Scientist: An isoleucine on a strand of the target sits ringed by binder side chains. The target is a DUF218 domain-containing protein from Zymoseptoria: MTELTIPLPSSASPTFTHLILVCGHATYIGATTPSSASLDEQNWSLQSFQRSNPTTHKPGEHHTFLSHIHSAASLAASTPSSLLIFSGGQTTPTEPSNPDELTEAQSHARLLQMHISTLPASSQENLTYASENSATDSYQNLLFSILLFHHLTHAYPAHVTVITHAFKTPRFLHLHGPAIKFPAHRLRVLGINPPFTAQEAEETEIGERERGYAPWKEDLYGVGEVLGRKRRERGWDDERVKDGWMDELSDEVRELLEWKGGSTGREIFPKALPWEEEGAE

The starting design is a 67-residue minibinder: MKKYELEFEKDEDGDLIFKSASLKDKETGYYLNVEPPWGDDNEDDVKEALEILEDELKNVKYILEQS

Predicted complex (target, then binder):
Amino acid sequence: MTELTIPLPSSASPTFTHLILVCGHATYIGATTPSSASLDEQNWSLQSFQRSNPTTHKPGEHHTFLSHIHSAASLAASTPSSLLIFSGGQTTPTEPSNPDELTEAQSHARLLQMHISTLPASSQENLTYASENSATDSYQNLLFSILLFHHLTHAYPAHVTVITHAFKTPRFLHLHGPAIKFPAHRLRVLGINPPFTAQEAEETEIGERERGYAPWKEDLYGVGEVLGRKRRERGWDDERVKDGWMDELSDEVRELLEWKGGSTGREIFPKALPWEEEGAE
Amino acid sequence: MKKYELEFEKDEDGDLIFKSASLKDKETGYYLNVEPPWGDDNEDDVKEALEILEDELKNVKYILEQS
């Protein structure tokens, strides 16, 4: 599903070359006014580890998610030819107070809209953004946002900036990018972590290494027992993506979407992909 | 004050290549990074990375001030 929040200029040939991607981590389920509602932890569908901790004075992680959104908007507004994509599907489909059944991406685009008047007027005019509504993990955040970029602009991005938690940087740069053969010199991460205590930072590093990076290293395309189960628990359905992508995909990209990493789960997709060369369509 | 961390790596010719920048902001407790640079000139890439980190920090502080 693709949706632009601000229409592209109809009289100009868009020359977008830079994808700025915000990875979703939670869904905002609160009111759209006043903008201060976004600061209330109860207006977010958060997992227990994302909630505030009064013992350690840790703020709820929704502050970090808002920081991702604002940093991305600021970068996009100051980066000519950039397209901002919020990425993340509906990962809380049974949440009773999500009345519009928003995806993470859609809820983040609403958050940007709620705060857009705080940007300089010239920045507001230069900001183009869309929602990628199918992704259920970080591999899909990257791949599906690149494909949505192409759908909207008719070109693959020359550069990709991923805005996410800093501790996820290695999985994007060393696993996800290489898995889809996106050139390393065209991909970067701009990371913002929650304000962890030293102990929380250490626990997060261990958890990322053992339950994030390591499973992805053994299952580059996320289709194995561990990562595939997590996808299904988040509502992932292969047929949903195929319905949204089929009209424009090259044969090689369609094959990539079905690639399982060969017999080991770790074999790189063997065919050339259209984004490997700058300016390819 | 703020204390940036810069990471470099040697290439096969022995030249230093800028790899990443990070910041742990003691006032807010946030950790910020940018990795890797896109350019091929260390001085320009470090300058850009630090500007990005300062902008990220500005956005973090903006959100906190609204609380």

How do they meet?

Colleague: That isoleucine is the target's I192. The binder's third strand pairs with the target strand carrying it, while the binder's helix lies alongside and reaches the target's H70. Every structure and outcome here is a computed prediction, untested by experiment.

Scientist: Call the best design so far the parent. Would you expect L23A to loosen its hold?

Colleague: No, the predicted hold is about unchanged. Position 23 is on the binder's second strand, where neither leucine nor alanine makes steady contact with the target. The parent stays.

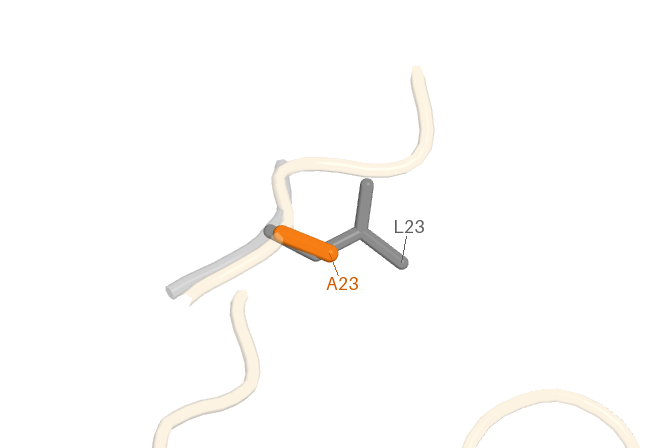
L23A, with no target residue near enough to draw; close-ups show old side chains in gray, new ones in orange and target residues in blue. Each close-up shows one of several predicted models, with close polar atoms joined by dashes; the discussion ignores those that don't recur across predictions.

Scientist: Do Y30G and E56Y together improve the fit?

Colleague: No, predicted binding worsens sharply. On the third strand, Y30 rests against the target's T64 and I192 through P195, whereas glycine only grazes P194 and P195. The binder's N33 also loses hydrogen bonds to the target's T169 and G191. In the helix, Y56 touches I192 as glutamate does. Losing the broad ring is a plausible cause, but the edits aren't separated. We keep neither.

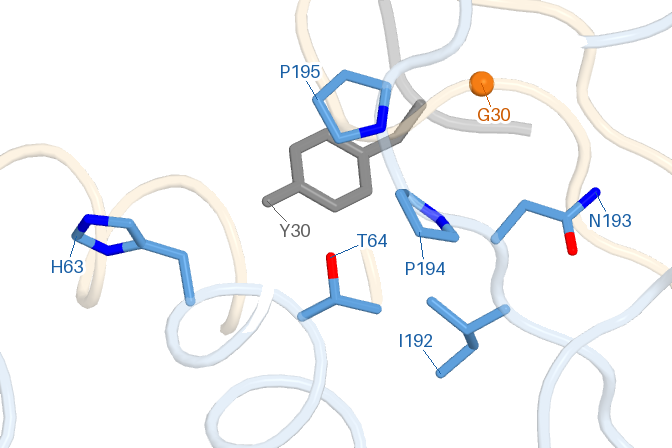
Y30G with the target's T64 and I192 through P195.

Scientist: Would the I63G, Q66E variant bind weaker than the parent, or stronger?

Colleague: Weaker, by prediction. Late in the binder's helix, I63 nestles against the target's H63, L66 and H70, while glycine merely brushes L39 and H63. The binder's E66 still meets the target's L39, as glutamine does. Lost hydrophobic packing and a floppier helix could explain it, though the added charge may contribute. The parent stands.

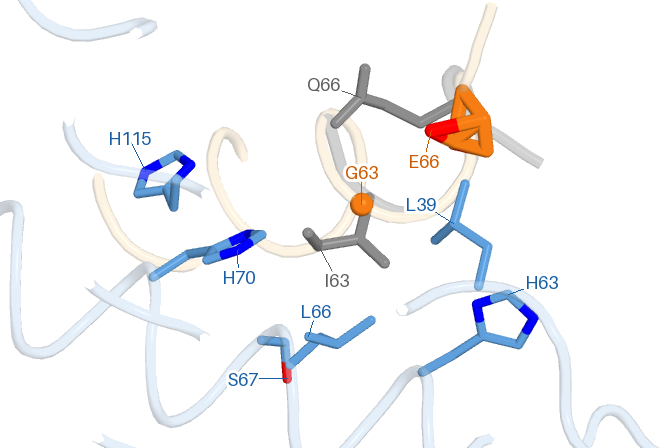
I63G and Q66E near the target's L39, H63, L66 and H70.

Scientist: Does pairing L32N with D55V favour binding or disfavour it?

Colleague: The prediction strongly disfavours it. In the parent, L32 on the third strand leans on the target's I192, and helix residue D55 has no steady partner. The variant has no reliable placement, so there are no new contacts to read. Polar asparagine may suit that greasy spot poorly, but valine could share the blame. Both are dropped.

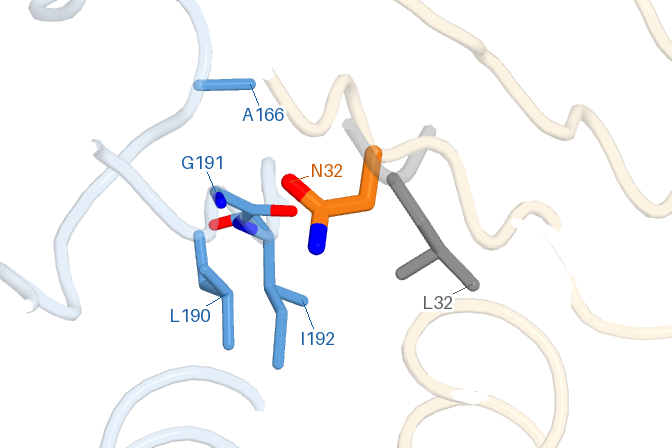
L32N laid onto the parent's pose, by the target's A166, L190, G191 and I192.

Scientist: Does the L32M variant bind less well than the parent?

Colleague: No, it is predicted to bind better. Methionine lies against the target's I192 just as leucine does, so the contacts don't explain the gain. Perhaps its flexible, still hydrophobic chain settles more comfortably. This becomes the parent.

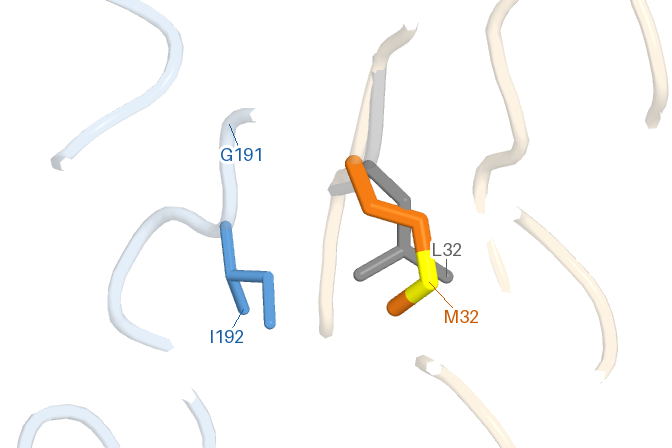
L32M beside the target's G191 and I192.

Scientist: Quick check on Y31K with E48F: gain, loss, or wash?

Colleague: A large predicted loss. The parent's Y31 touches the target's A166 and pairs backbones with N193, while helix residue E48 forms a salt bridge with the target's R188. The variant docks differently: K31 pairs with the target's F196, and F48 meets L75 and L190. Either edit could upset the original arrangement, and neither is kept.

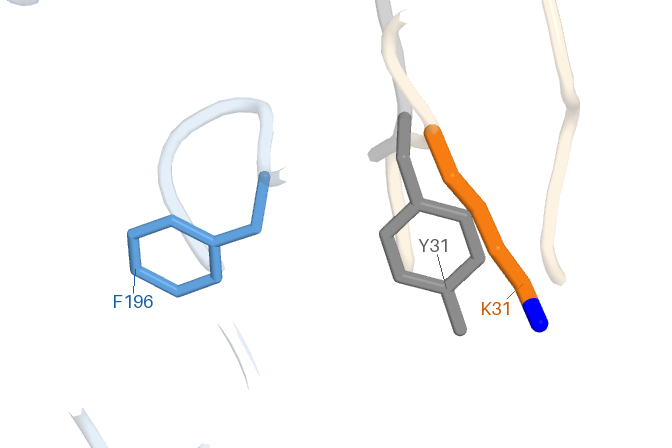
Y31K near the target's F196, with the parent laid onto the new pose.

Scientist: Would you expect E35R with D55I to loosen the hold?

Colleague: Yes, it loosens in the model. E35, on the third strand, lies against the target's T169 and L173 and pairs backbones with V189. The binder shifts, and R35 keeps T169 but swaps the rest for a salt bridge with the target's E205. D55, which in this parent hydrogen-bonds to the target's S74, becomes an isoleucine with only glancing contacts. The new salt bridge apparently can't cover the losses, so the parent stays.

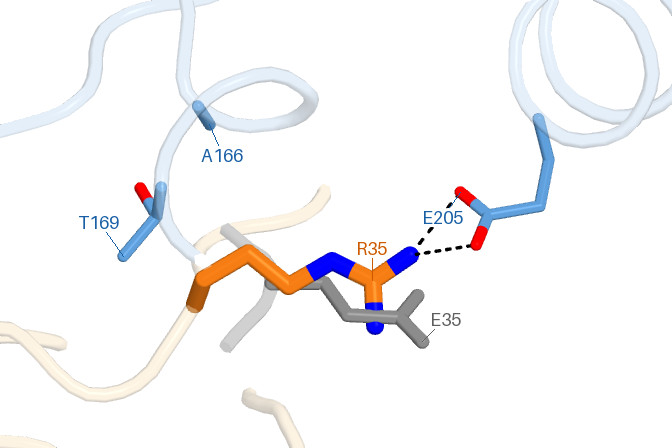
E35R with the target's A166, T169 and E205, the parent laid onto the new pose.

Scientist: Does E35S improve the fit?

Colleague: No, predicted binding is about unchanged. Serine gives up the packing on the target's T169 and L173 but preserves the backbone hydrogen bond to V189. That suggests strand pairing matters more here than glutamate's length or charge. The parent retains E35.

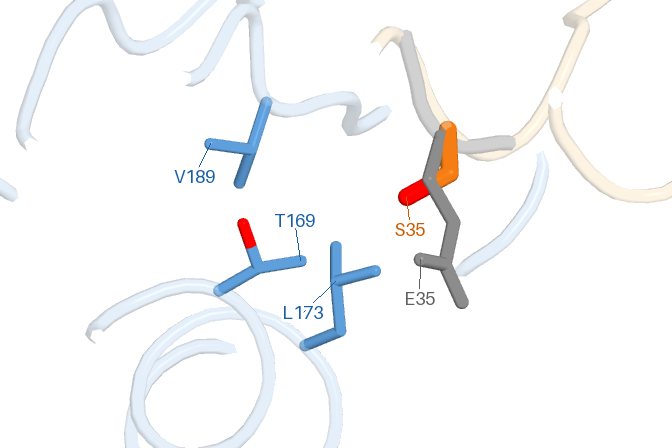
E35S by the target's T169, L173 and V189.

Scientist: Would the K24Y, Y62F variant bind weaker or stronger?

Colleague: Much weaker, the prediction says. In the parent, K24 on the second strand skims the target's F196, and Y62 in the helix rests on the target's H70. The variant finds no dependable docking position. One edit adds a ring and the other removes a hydroxyl, but the contacts can't say which matters. Both are discarded.

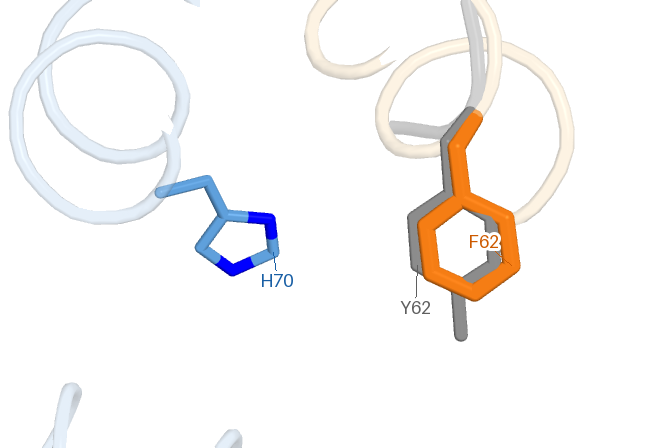
Y62F laid onto the parent's pose, next to the target's H70.

Scientist: Does V34T with E56L favour binding or disfavour it?

Colleague: It favours it, as modelled. On the third strand, threonine keeps valine's contact with the target's L190. In the helix, E56 touches only I192, whereas leucine spans L190 and I192, and the binder's V60 now reaches I192 too. Replacing a charge with a hydrophobic side chain plausibly suits that patch, though neither edit is isolated. Both join M32 in the new parent.

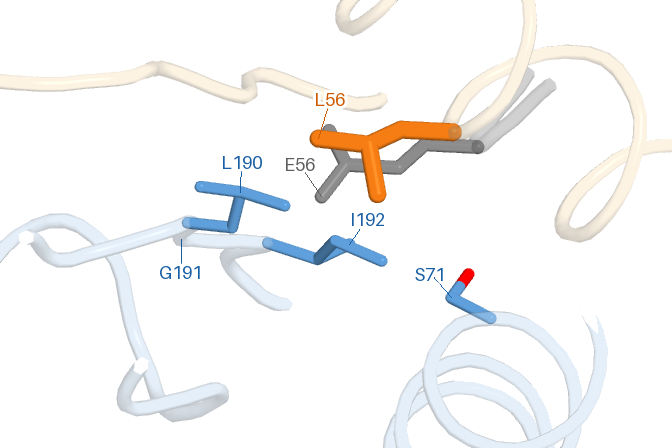
E56L among the target's S71, L190, G191 and I192.

Scientist: Does the Y31A, L56I variant bind less well?

Colleague: No, about as well in the prediction. Alanine loses tyrosine's packing on the target's A166 and N193 but keeps the backbone bond to N193. Isoleucine holds I192 and lets go of L190, while the binder's D55 and N59 gain hydrogen bonds to the target's S74 and S71. The ring at 31 looks dispensable, though gains may be masking losses. The parent is unchanged.

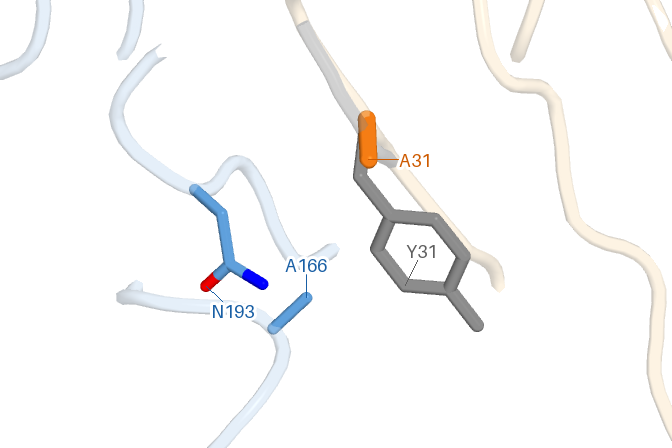
Y31A beside the target's A166 and N193.

Scientist: Q66N: gain, loss, or wash?

Colleague: A predicted wash. At the end of the binder's helix, glutamine rests on the target's L39, and the shorter asparagine hardly reaches it. That peripheral contact seems to contribute little. Q66 stays.

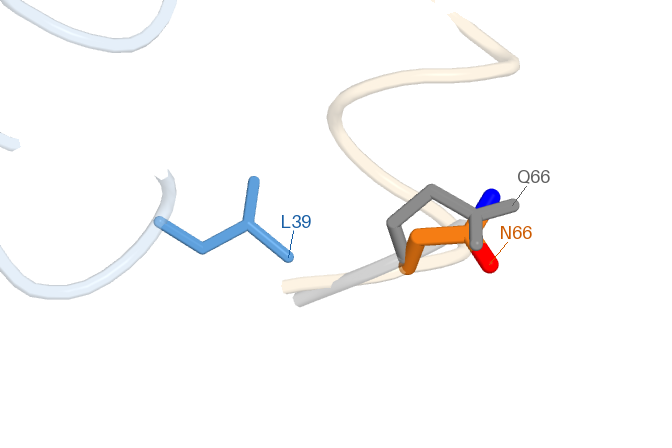
Q66N near the target's L39.

Scientist: Would you expect E35K to loosen the hold?

Colleague: Yes, the predicted hold loosens greatly. Lysine makes no steady contact, losing the target's T169 and L173 and the backbone bond to V189. The binder's Y30 and W38 also slip off the target's T64 and L187. Serine is tolerated here, while both the lysine and arginine variants lose the pairing, so a long, positive side chain is the likely trouble, perhaps because the target's R188 is nearby. We keep the parent.

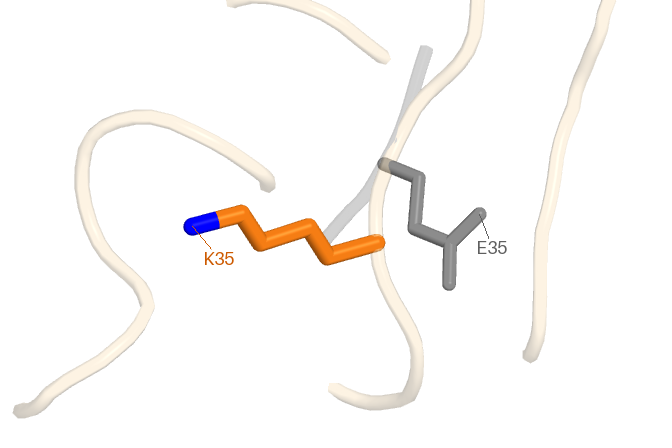
E35K with the parent laid onto the new pose and no target residue near enough to draw.

Scientist: Does I63L improve the fit?

Colleague: No, computed binding is about the same. Leucine keeps the target's L66 and H70 and trades its H63 for its S67. Either hydrophobic shape seems to fill this spot on the helix. The parent keeps isoleucine.

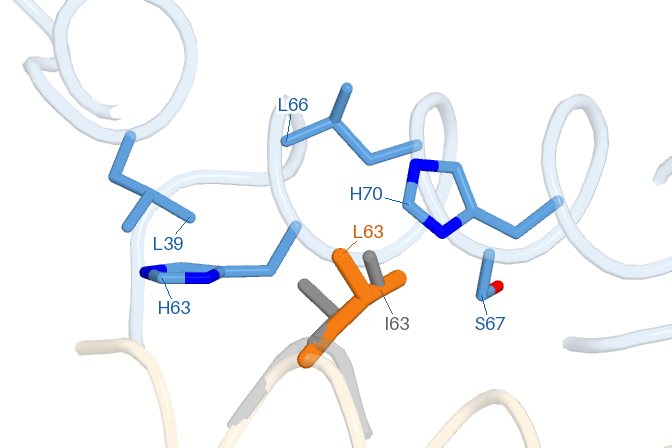
I63L among the target's H63, L66, S67 and H70.

Scientist: Which design comes out best overall?

Colleague: The one carrying L32M, V34T and E56L, which has a confidently modelled interface and is predicted to bind far better than the start: MKKYELEFEKDEDGDLIFKSASLKDKETGYYMNTEPPWGDDNEDDVKEALEILEDLLKNVKYILEQS

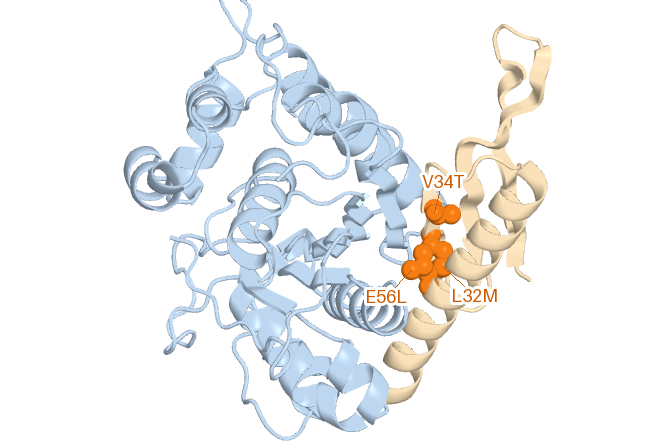
The final complex, with the target pale blue, the binder pale orange and the side chains that differ from the start as orange spheres.

Scientist: So what does this target want from a binder?

Colleague: The predictions favour a strand whose positions 31, 33 and 35 pair backbones with the target's N193, G191 and V189. Alanine appears acceptable at 31, and glutamate or serine at 35. They also favour hydrophobic cover over the target's L190 and I192, with methionine at binder position 32 and leucine or isoleucine at 56; the best design has threonine at 34. Binder position 63 suits isoleucine or leucine against the target's L66 and H70. The binder's N33 and W38 make extensive contacts, but no variant tests them.

The predictions argue most clearly against lysine at 35, and probably arginine too. More tentatively, since these come in paired edits, they discourage glycine at 30 or 63, asparagine at 32, and any combination that pulls the paired strands out of register.